# Tuning a nanobody against a DUF1858 domain-containing protein

How can a nanobody grip a mostly helical site where greasy side chains lie among charged groups and polar loops? It has to cover the hydrophobic surface while leaving the polar atoms with partners. The target here is a DUF1858 domain-containing protein from Aquificaceae. All structures and binding effects below are computed, and none has been measured.

Target sequence: MAAVMRFSEDMPLTTLLEIAPECEEILMNYGLKKIKEDGVYEIVVPRLTIKGFITLMNLKEEQKEELVSKLEEIYNKKLSGG

Starting nanobody: QVQLQESGGGLVQAGGSLRLSCAASGSTSSIGLMGWYRQAPGKEREFVAGIIWVGITFYADSVKGRFTISRDNDTVYLQMNSLKPEDTAVYYCAALARLGDYPHDLTRYWGQGTQVTVSS

Computed backbone of the complex, before any changes:
């Protein structure tokens, strides 16, 4: 049984995007667009958590905090009936 | 700001092995992802394998089980086993690095390429 997962940087991107698809646009702005342009979205995305994405994109602390805040806000709205 | 130097290409018979190396220099702390692409004559450049610094690896379906990517400091290796004529291509090391302060300031760097030729 798939339990509703609390937001965490350890969350798989696929789980995040299944529950909160709007997060994809945010991730595109933080570098996922380049992965998609290279044609490797389906290879890369299934193997990443949010933390893995942050590492791949080499985000600075401020960028990381901004990204995580945006994703968490959207995700929590989906969980609360959104 | 990032330079990539490939080595290890050559001519090998089908079923054989080669090991490619890619040494990165310059602003290497800015690299988030390193890996390999390849381009055969008349075809588009295609992804082969990649690695991020926490050790997560990615592989194209066509090379899974035959190729292994690994990293030692700023050098990335591609161990290519069970080589097929279809693997014949110029192999390019690639790095994705963030050198700017904005979320979209990602730059892809390429090496000069190294030829791999697999004869039947």
């Amino acid at each position: 049984m798939a339990a509703v997962m609390r937001f965490s940087e350890d969350m798989p991107l696929t789980t995040l995007l299944e529950i909160a698809p709007e997060c994809e646009e945010i991730l595109m702005n933080y570098g996922l667009k380049k992965i998609k342009e290279d044609g490797v979205y389906e290879i890369v995305v299934p193997r990443l958590t949010i933390k893995g994405f942050i590492t791949l994109m080499n985000l600075k602390e401020e960028q990381k905090e901004e990204l995580v805040s945006k994703l968490e806000e959207i995700y929590n709205k989906k969980l609360s009936g959104g | 700001q990032v330079q990539l130097q490939e080595s290890g290409g050559g001519l090998v018979q089908a079923g054989g092995s080669l090991r490619l190396s890619c040494a990165a220099s310059g602003s290497t702390s800015s690299i988030g992802l390193m890996g390999w692409y390849r381009q055969a004559p008349g075809k588009e450049r295609e992804f082969v394998a990649g690695i991020i610094w926490v050790g997560i690896t990615f592989y194209a379906d066509s090379v899974k089980g035959r190729f292994t990517i690994s990293r030692d400091n700023d050098t990335v290796y591609l161990q290519m086993n069970s080589l097929k004529p279809e693997d014949t291509a110029v192999y390019y090391c690639a790095a994705l690095a963030r050198l700017g302060d904005y979320p979209h300031d990602l730059t892809r760097y390429w090496g000069q390429g190294t030829q791999v030729t697999v004869s039947s």

Numbering is sequential along each chain and follows no antibody scheme. Every mutation is made in the nanobody, or binder, and each round is compared with the current lead, the best design so far.

## Round 1: Tyr102→Lys

Does Tyr102→Lys improve, impair or maintain predicted binding?

Result: It likely improves it, and the mutation is carried forward. This CDR3 position hydrogen-bonds to target Gln63 through its backbone, which either residue can do. Binder Val54 gains packing on target Thr55, but the local contacts do not explain the benefit.

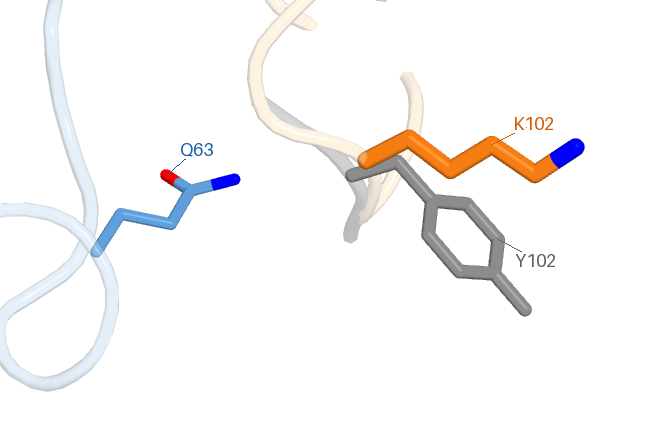
Tyr102→Lys beside target Gln63, with the old side chain in gray, the new one in orange and target residues in blue. The close-ups each come from a single predicted structure, whose polar contacts are dashed; the discussion ignores those that don't recur across predictions.

## Round 2: Asp101→Glu and Arg108→Tyr

Is this variant predicted to bind more weakly than the current lead, or more strongly?

Result: Probably neither, so the lead stays. In CDR3, Glu101 keeps the backbone bond to target Gln63 but loses aspartate's salt bridge to target Lys60. Tyr108 trades a salt bridge with target Asp38 for a hydrogen bond, and packs against that residue and target Lys34. This packing may offset the losses, which include a few contacts elsewhere.

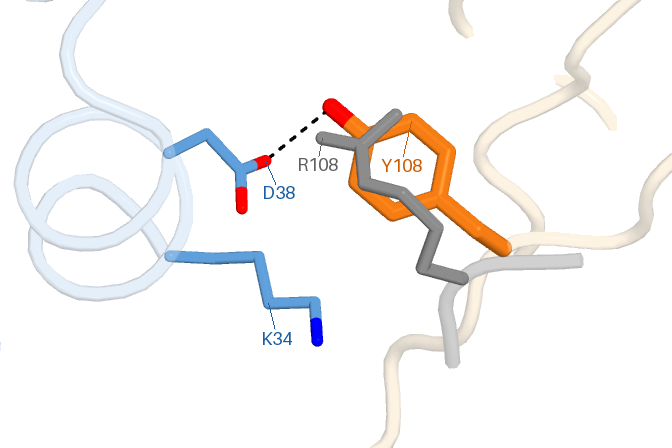
Arg108→Tyr with target Lys34 and Asp38.

## Round 3: Phe58→Ser

Is the Phe58→Ser variant predicted to bind more strongly?

Result: No, it is predicted to bind far more weakly and is dropped. The CDR2 phenylalanine lies against target Ile43, Val44, Arg47, Leu48 and Leu56. With serine, no reliable complex emerges, presumably because a small polar side chain cannot cover this largely hydrophobic patch.

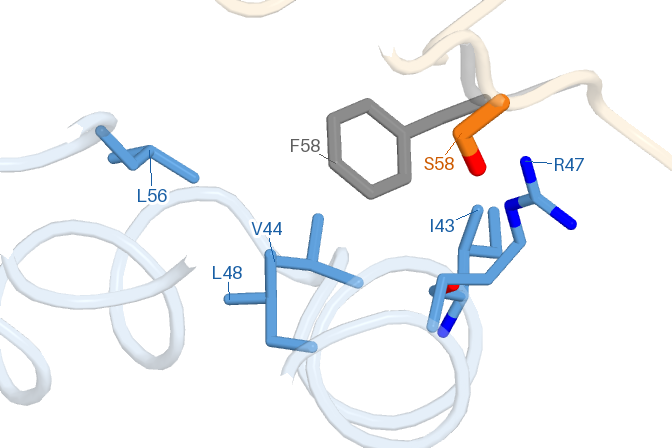
Phe58→Ser laid onto the earlier design's pose, with target Ile43, Val44, Arg47, Leu48 and Leu56.

## Round 4: Val54→Pro, Tyr59→His and Arg98→Lys

Is the target expected to be held less tightly after these mutations?

Result: Yes, far less tightly by prediction, and all are discarded. In the lead's CDR2, Val54 rests on target Thr55 and Tyr59 grazes target Ile43. Arg98, in CDR3, hydrogen-bonds to the backbone of target Tyr30, Met57 and Asn58. The variant's placement is uncertain. Lysine lacks arginine's broad array of hydrogen-bond donors, but proline could also distort CDR2, so the blame cannot be assigned.

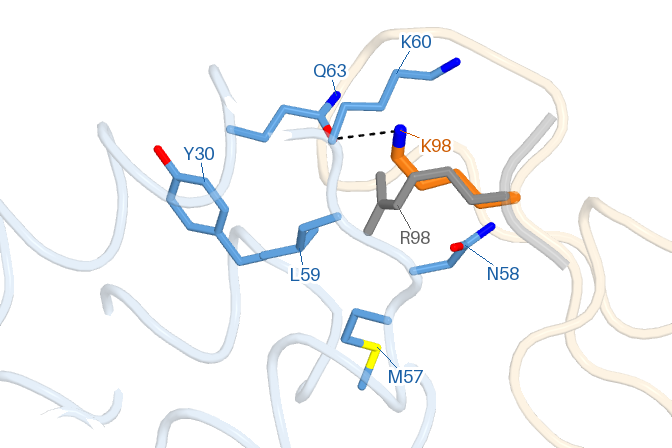
Arg98→Lys with target Tyr30, Met57, Asn58, Leu59, Lys60 and Gln63.

## Round 5: Trp53→Arg and Ile56→Thr

Do these CDR2 mutations give the nanobody better predicted binding?

Result: Yes, predicted binding goes up, and both are kept. Trp53 has no stable target contact, while Arg53 brushes target Thr55. Thr56 touches target Arg47 more lightly than isoleucine does, and binder Ile52 gains packing on target Gly52. Polar residues may suit the interface rim better, though neither mutation is tested alone.

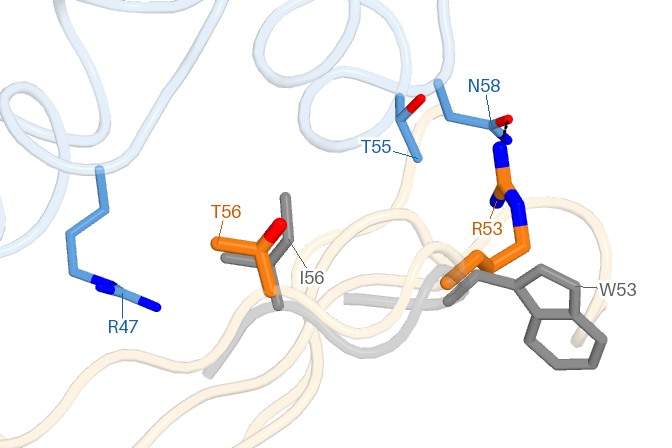
Trp53→Arg and Ile56→Thr with target Arg47, Thr55 and Asn58.

## Round 6: Arg53→Met and Asp101→Ala

Is this pair expected to improve, impair or maintain binding?

Result: It likely impairs predicted binding, so the lead stands. Met53 skims target Thr55 as arginine does, and Ala101 keeps the backbone bond to target Gln63. Both mutations remove a charge, but the unchanged contacts leave the decline unexplained.

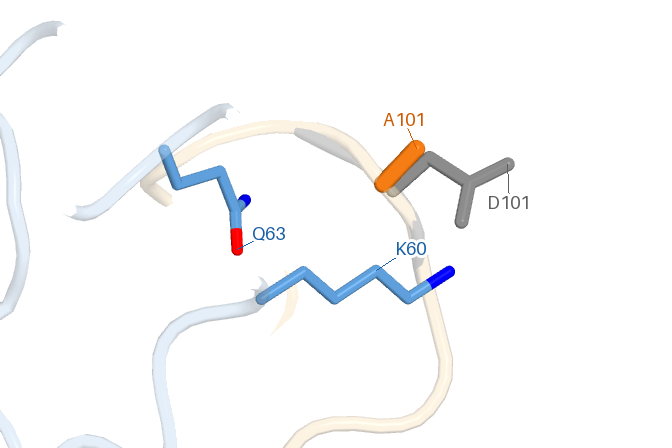
Asp101→Ala with target Lys60 and Gln63.

## Round 7: Gly32→Asn and Val54→Gly

Is this variant predicted to be a weaker or a stronger binder than the current lead?

Result: Much weaker, most likely, and it is set aside. Where glycine makes only glancing contact, Asn32 in CDR1 packs on target Leu56 and Met57 and hydrogen-bonds to their backbone. However, Gly54 loses target Thr55, binder Ser30 loses its bond to target Asn58, and binder Ile52 leaves target Gly52 and Thr55. Added bulk in CDR1 or added flexibility in CDR2 may unseat the loops.

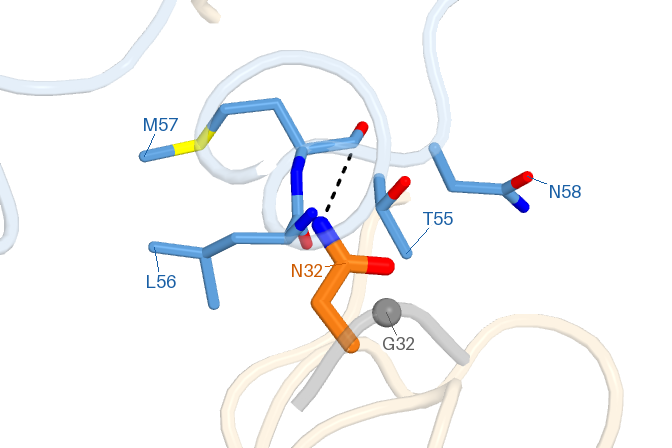
Gly32→Asn with target Thr55, Leu56, Met57 and Asn58.

## Round 8: Arg98→Phe

Is the Arg98→Phe variant predicted to bind more strongly?

Result: No, its modelled binding is far weaker, and it is not kept. Arginine hydrogen-bonds to the backbone of target Met57 and Asn58 and lies against target Asn58 and Leu59. The variant has no dependable binding geometry. Phenylalanine offers bulk but no side-chain donors, which suggests that those hydrogen bonds matter.

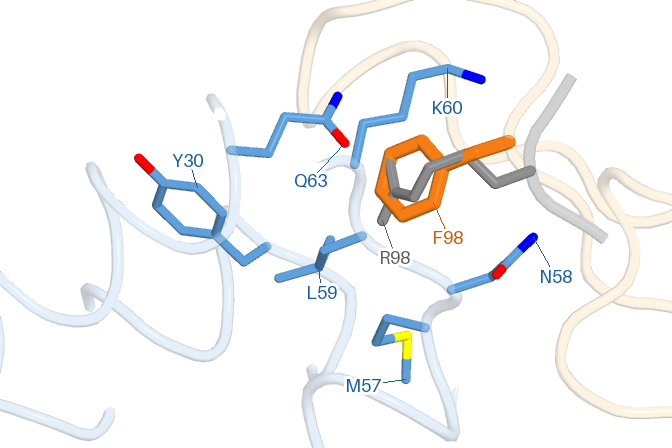
Arg98→Phe with target Tyr30, Met57, Asn58, Leu59, Lys60 and Gln63.

## Round 9: Ser30→Ile

Is the target expected to be bound less tightly after Ser30→Ile?

Result: No, about equally tightly by prediction, so serine stays. This CDR1 residue bonds to target Asn58 through its backbone, and isoleucine does the same. Binder Arg108 also comes near the like-charged target Lys34, with no evident net cost.

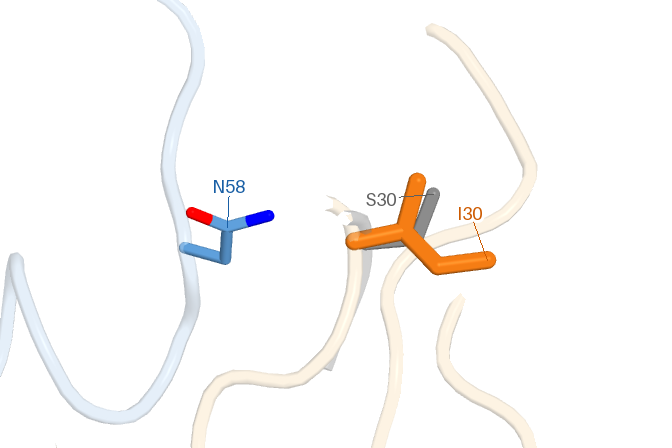
Ser30→Ile beside target Asn58.

## Round 10: Ile52→Glu and Asp101→Glu

Does this pair give the nanobody better predicted binding?

Result: No, the variant is expected to bind worse and is dropped. Ile52, in CDR2, packs on target Gly52, Thr55 and Leu56, whereas glutamate retains only the leucine. Glu101 keeps its backbone bond to target Gln63. A carboxylate on this mostly nonpolar surface is the likelier culprit, although it is not isolated.

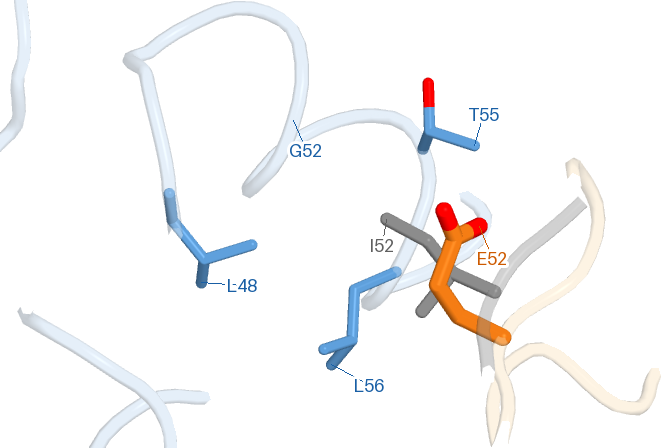
Ile52→Glu with target Leu48, Gly52, Thr55 and Leu56.

## Round 11: Ile31→Arg and Leu33→Phe

Do these CDR1 mutations improve, impair or maintain predicted binding?

Result: They likely impair it severely, and neither is kept. Arg31 loses isoleucine's faint contact with target Asn58, and Phe33 only grazes target Leu56, on which leucine packs. Binder Ile52, Phe58 and Arg98 also lose some packing. The rigid ring may fit poorly here, but the arginine could contribute too.

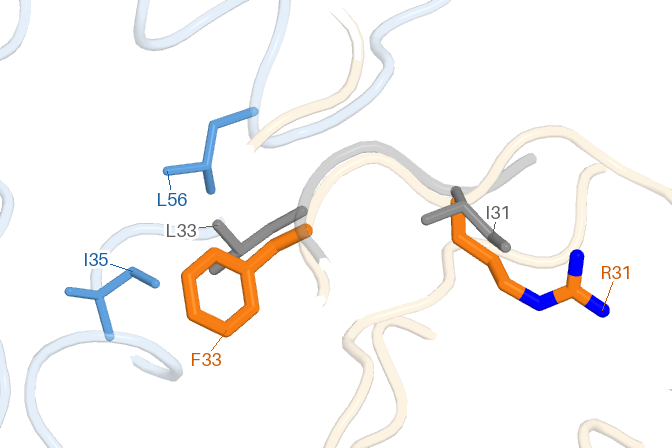
Leu33→Phe and Ile31→Arg with target Ile35 and Leu56.

## Round 12: Ile52→Val

Is the Ile52→Val variant expected to bind more weakly than the current lead, or more strongly?

Result: More weakly, by prediction, so isoleucine remains. Valine, one carbon smaller, still packs on target Thr55 and Leu56 but no longer reaches target Gly52. Glutamate loses that contact too, which suggests that the position needs reach as well as hydrophobicity.

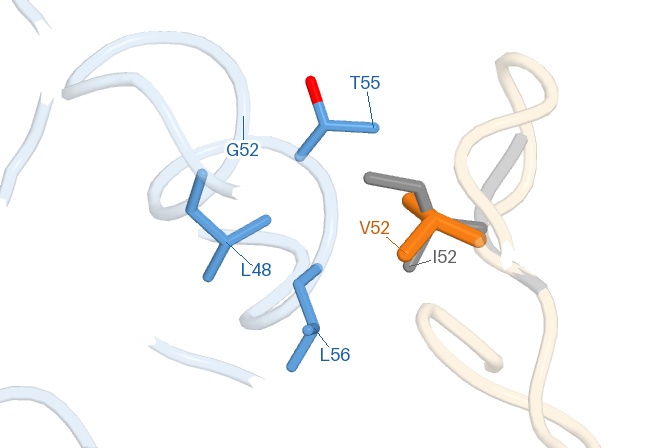
Ile52→Val with target Leu48, Gly52, Thr55 and Leu56.

## Round 13: Ser29→Ala

Is the Ser29→Ala variant predicted to bind more strongly?

Result: No, it appears comparable, and the lead is unchanged. The hydrogen bond from this CDR1 position to target Asn58 uses the binder's backbone and survives, so the serine hydroxyl seems dispensable.

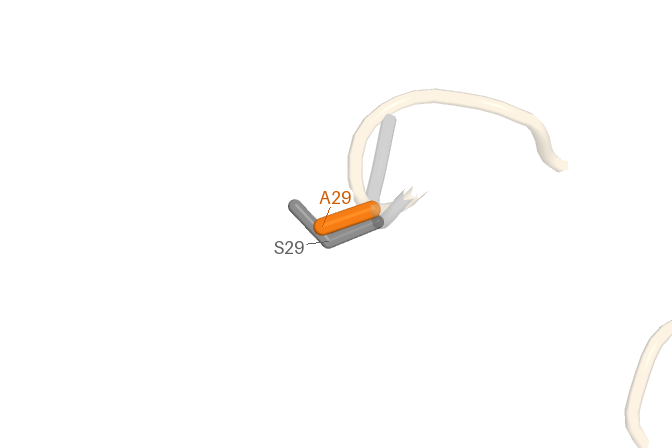
Ser29→Ala, with no target residue close enough to be drawn.

## Round 14: Thr56→Ala and Arg98→Gly

Is the target expected to be held less tightly after these mutations?

Result: Yes, the prediction is much weaker binding, and both are discarded. Thr56 only brushes target Arg47, whereas Arg98 bonds to the backbone of target Met57 and Asn58. The variant yields no trustworthy complex. Losing arginine is the probable cause, since every replacement tried there accompanies the same collapse.

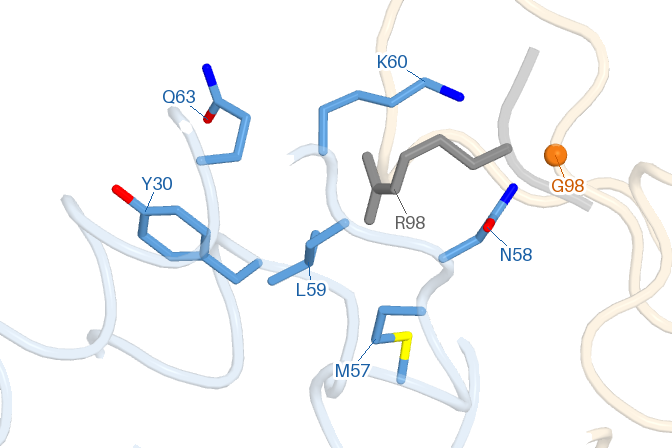
Arg98→Gly with target Tyr30, Met57, Asn58, Leu59, Lys60 and Gln63.

## Round 15: Asp101→Ser

Does Asp101→Ser give the nanobody better predicted binding?

Result: No, predicted binding stays about the same, and aspartate is retained. The backbone bond to target Gln63 persists, so the negative charge seems unnecessary. Elsewhere, binder Thr56 gains packing on target Arg47, while binder Arg98 loses its bond to target Asn58.

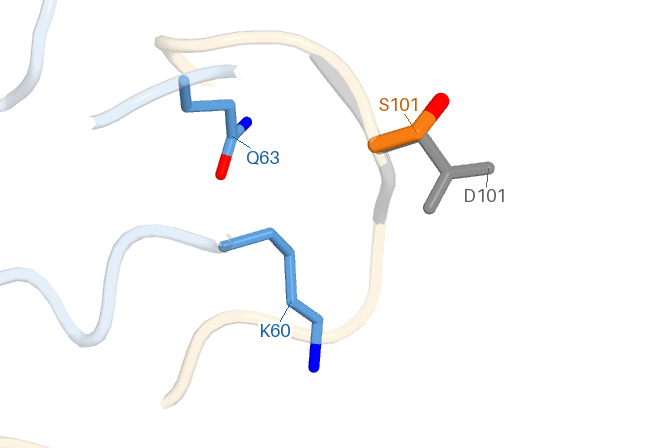
Asp101→Ser with target Lys60 and Gln63.

## Round 16: Leu33→Met, Val54→Asp and Arg108→Ser

Is this trio expected to improve, impair or maintain binding?

Result: It likely improves predicted binding, and all three enter the current lead. Met33 keeps the packing on target Leu56, and Asp54 keeps that on target Thr55. Ser108 gives up the salt bridge to target Asp38 and hydrogen-bonds to target Lys34. Binder Thr56 settles onto target Arg47, while binder Ile52, Phe58 and Arg98 shed some contact. Removing a positive charge near the lysine may help, but no single mutation can take the credit.

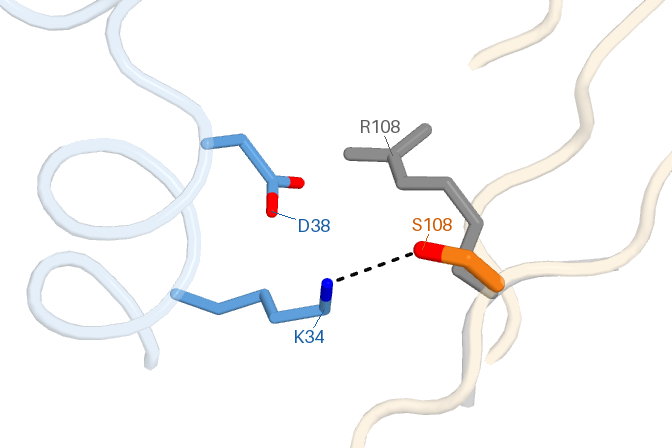
Arg108→Ser with target Lys34 and Asp38.

## Round 17: Ser30→Ala and Thr57→Asp

Is this variant predicted to bind more weakly than the current lead, or more strongly?

Result: Probably about equally, so neither mutation is adopted. Ala30 keeps its backbone bond to target Asn58. Asp57, in CDR2, keeps its own to target Arg47 and adds a salt bridge there. The ion pair may barely repay the cost of stripping water from both charges.

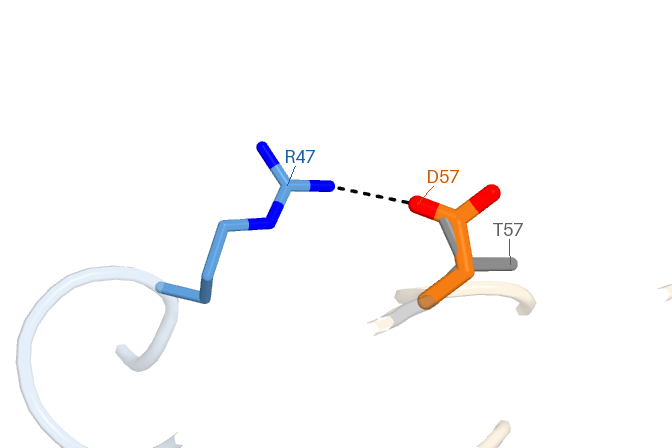
Thr57→Asp beside target Arg47.

## Round 18: Lys102→Asn and Pro103→Leu

Is this CDR3 variant predicted to bind more strongly?

Result: No, it appears comparable, and the lead holds. Asn102 loses lysine's light touch on target Gln63. Leu103 packs on target Tyr30, as proline does, and also reaches that glutamine, while binder Thr56 loses packing on target Arg47. These small changes may cancel.

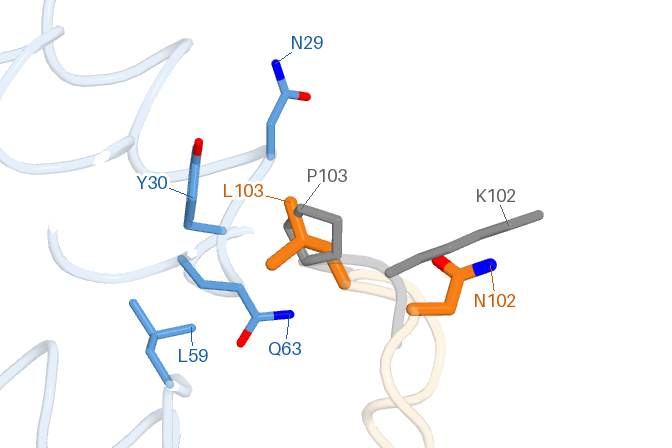
Pro103→Leu and Lys102→Asn with target Asn29, Tyr30, Leu59 and Gln63.

## The resulting design

The best design comes from round 16 and carries Leu33→Met, Trp53→Arg, Val54→Asp, Ile56→Thr, Tyr102→Lys and Arg108→Ser. It is predicted to bind far better than the starting nanobody, with a confidently modelled interface.

Final nanobody: QVQLQESGGGLVQAGGSLRLSCAASGSTSSIGMMGWYRQAPGKEREFVAGIIRDGTTFYADSVKGRFTISRDNDTVYLQMNSLKPEDTAVYYCAALARLGDKPHDLTSYWGQGTQVTVSS

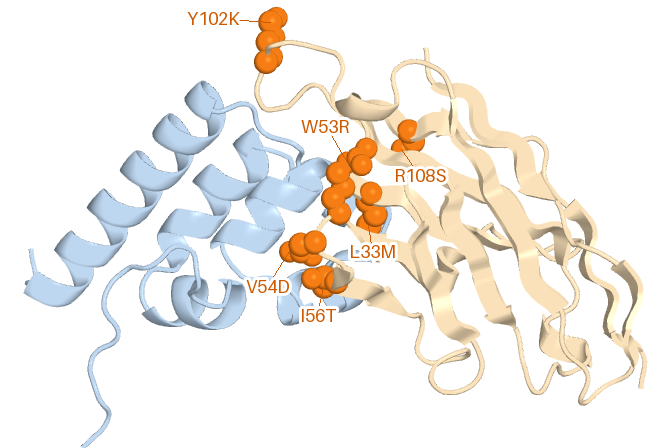
The whole final complex, with the target in pale blue, the binder in pale orange and side chains that differ from the start as orange spheres.

## What this target wants from a binder

The predictions favor a hydrophobic core beside a polar anchor. Binder Phe58 supplies a large ring over target Ile43, Val44, Arg47 and Leu48, flanked by the untested framework residue Phe47. Binder Ile52 and a flexible nonpolar residue at 33, methionine or leucine, cover target Leu56. The anchor is binder Arg98, which in the final model donates hydrogen bonds to the backbone of target Tyr30 and Met57.

Binder positions 29, 30, 57 and 101 bond through their backbone and seem more tolerant of side-chain changes. The best design has polar residues at rim positions 53, 54, 56, 102 and 108, although only Lys102 is tested alone. An added salt bridge does not guarantee a predicted gain.

The predictions argue against replacing Arg98, putting a small polar residue at 58, and shortening or charging Ile52. Added bulk at binder positions 32 and 33, and glycine or proline at 54, also warrant caution, though that evidence comes only from combined mutations.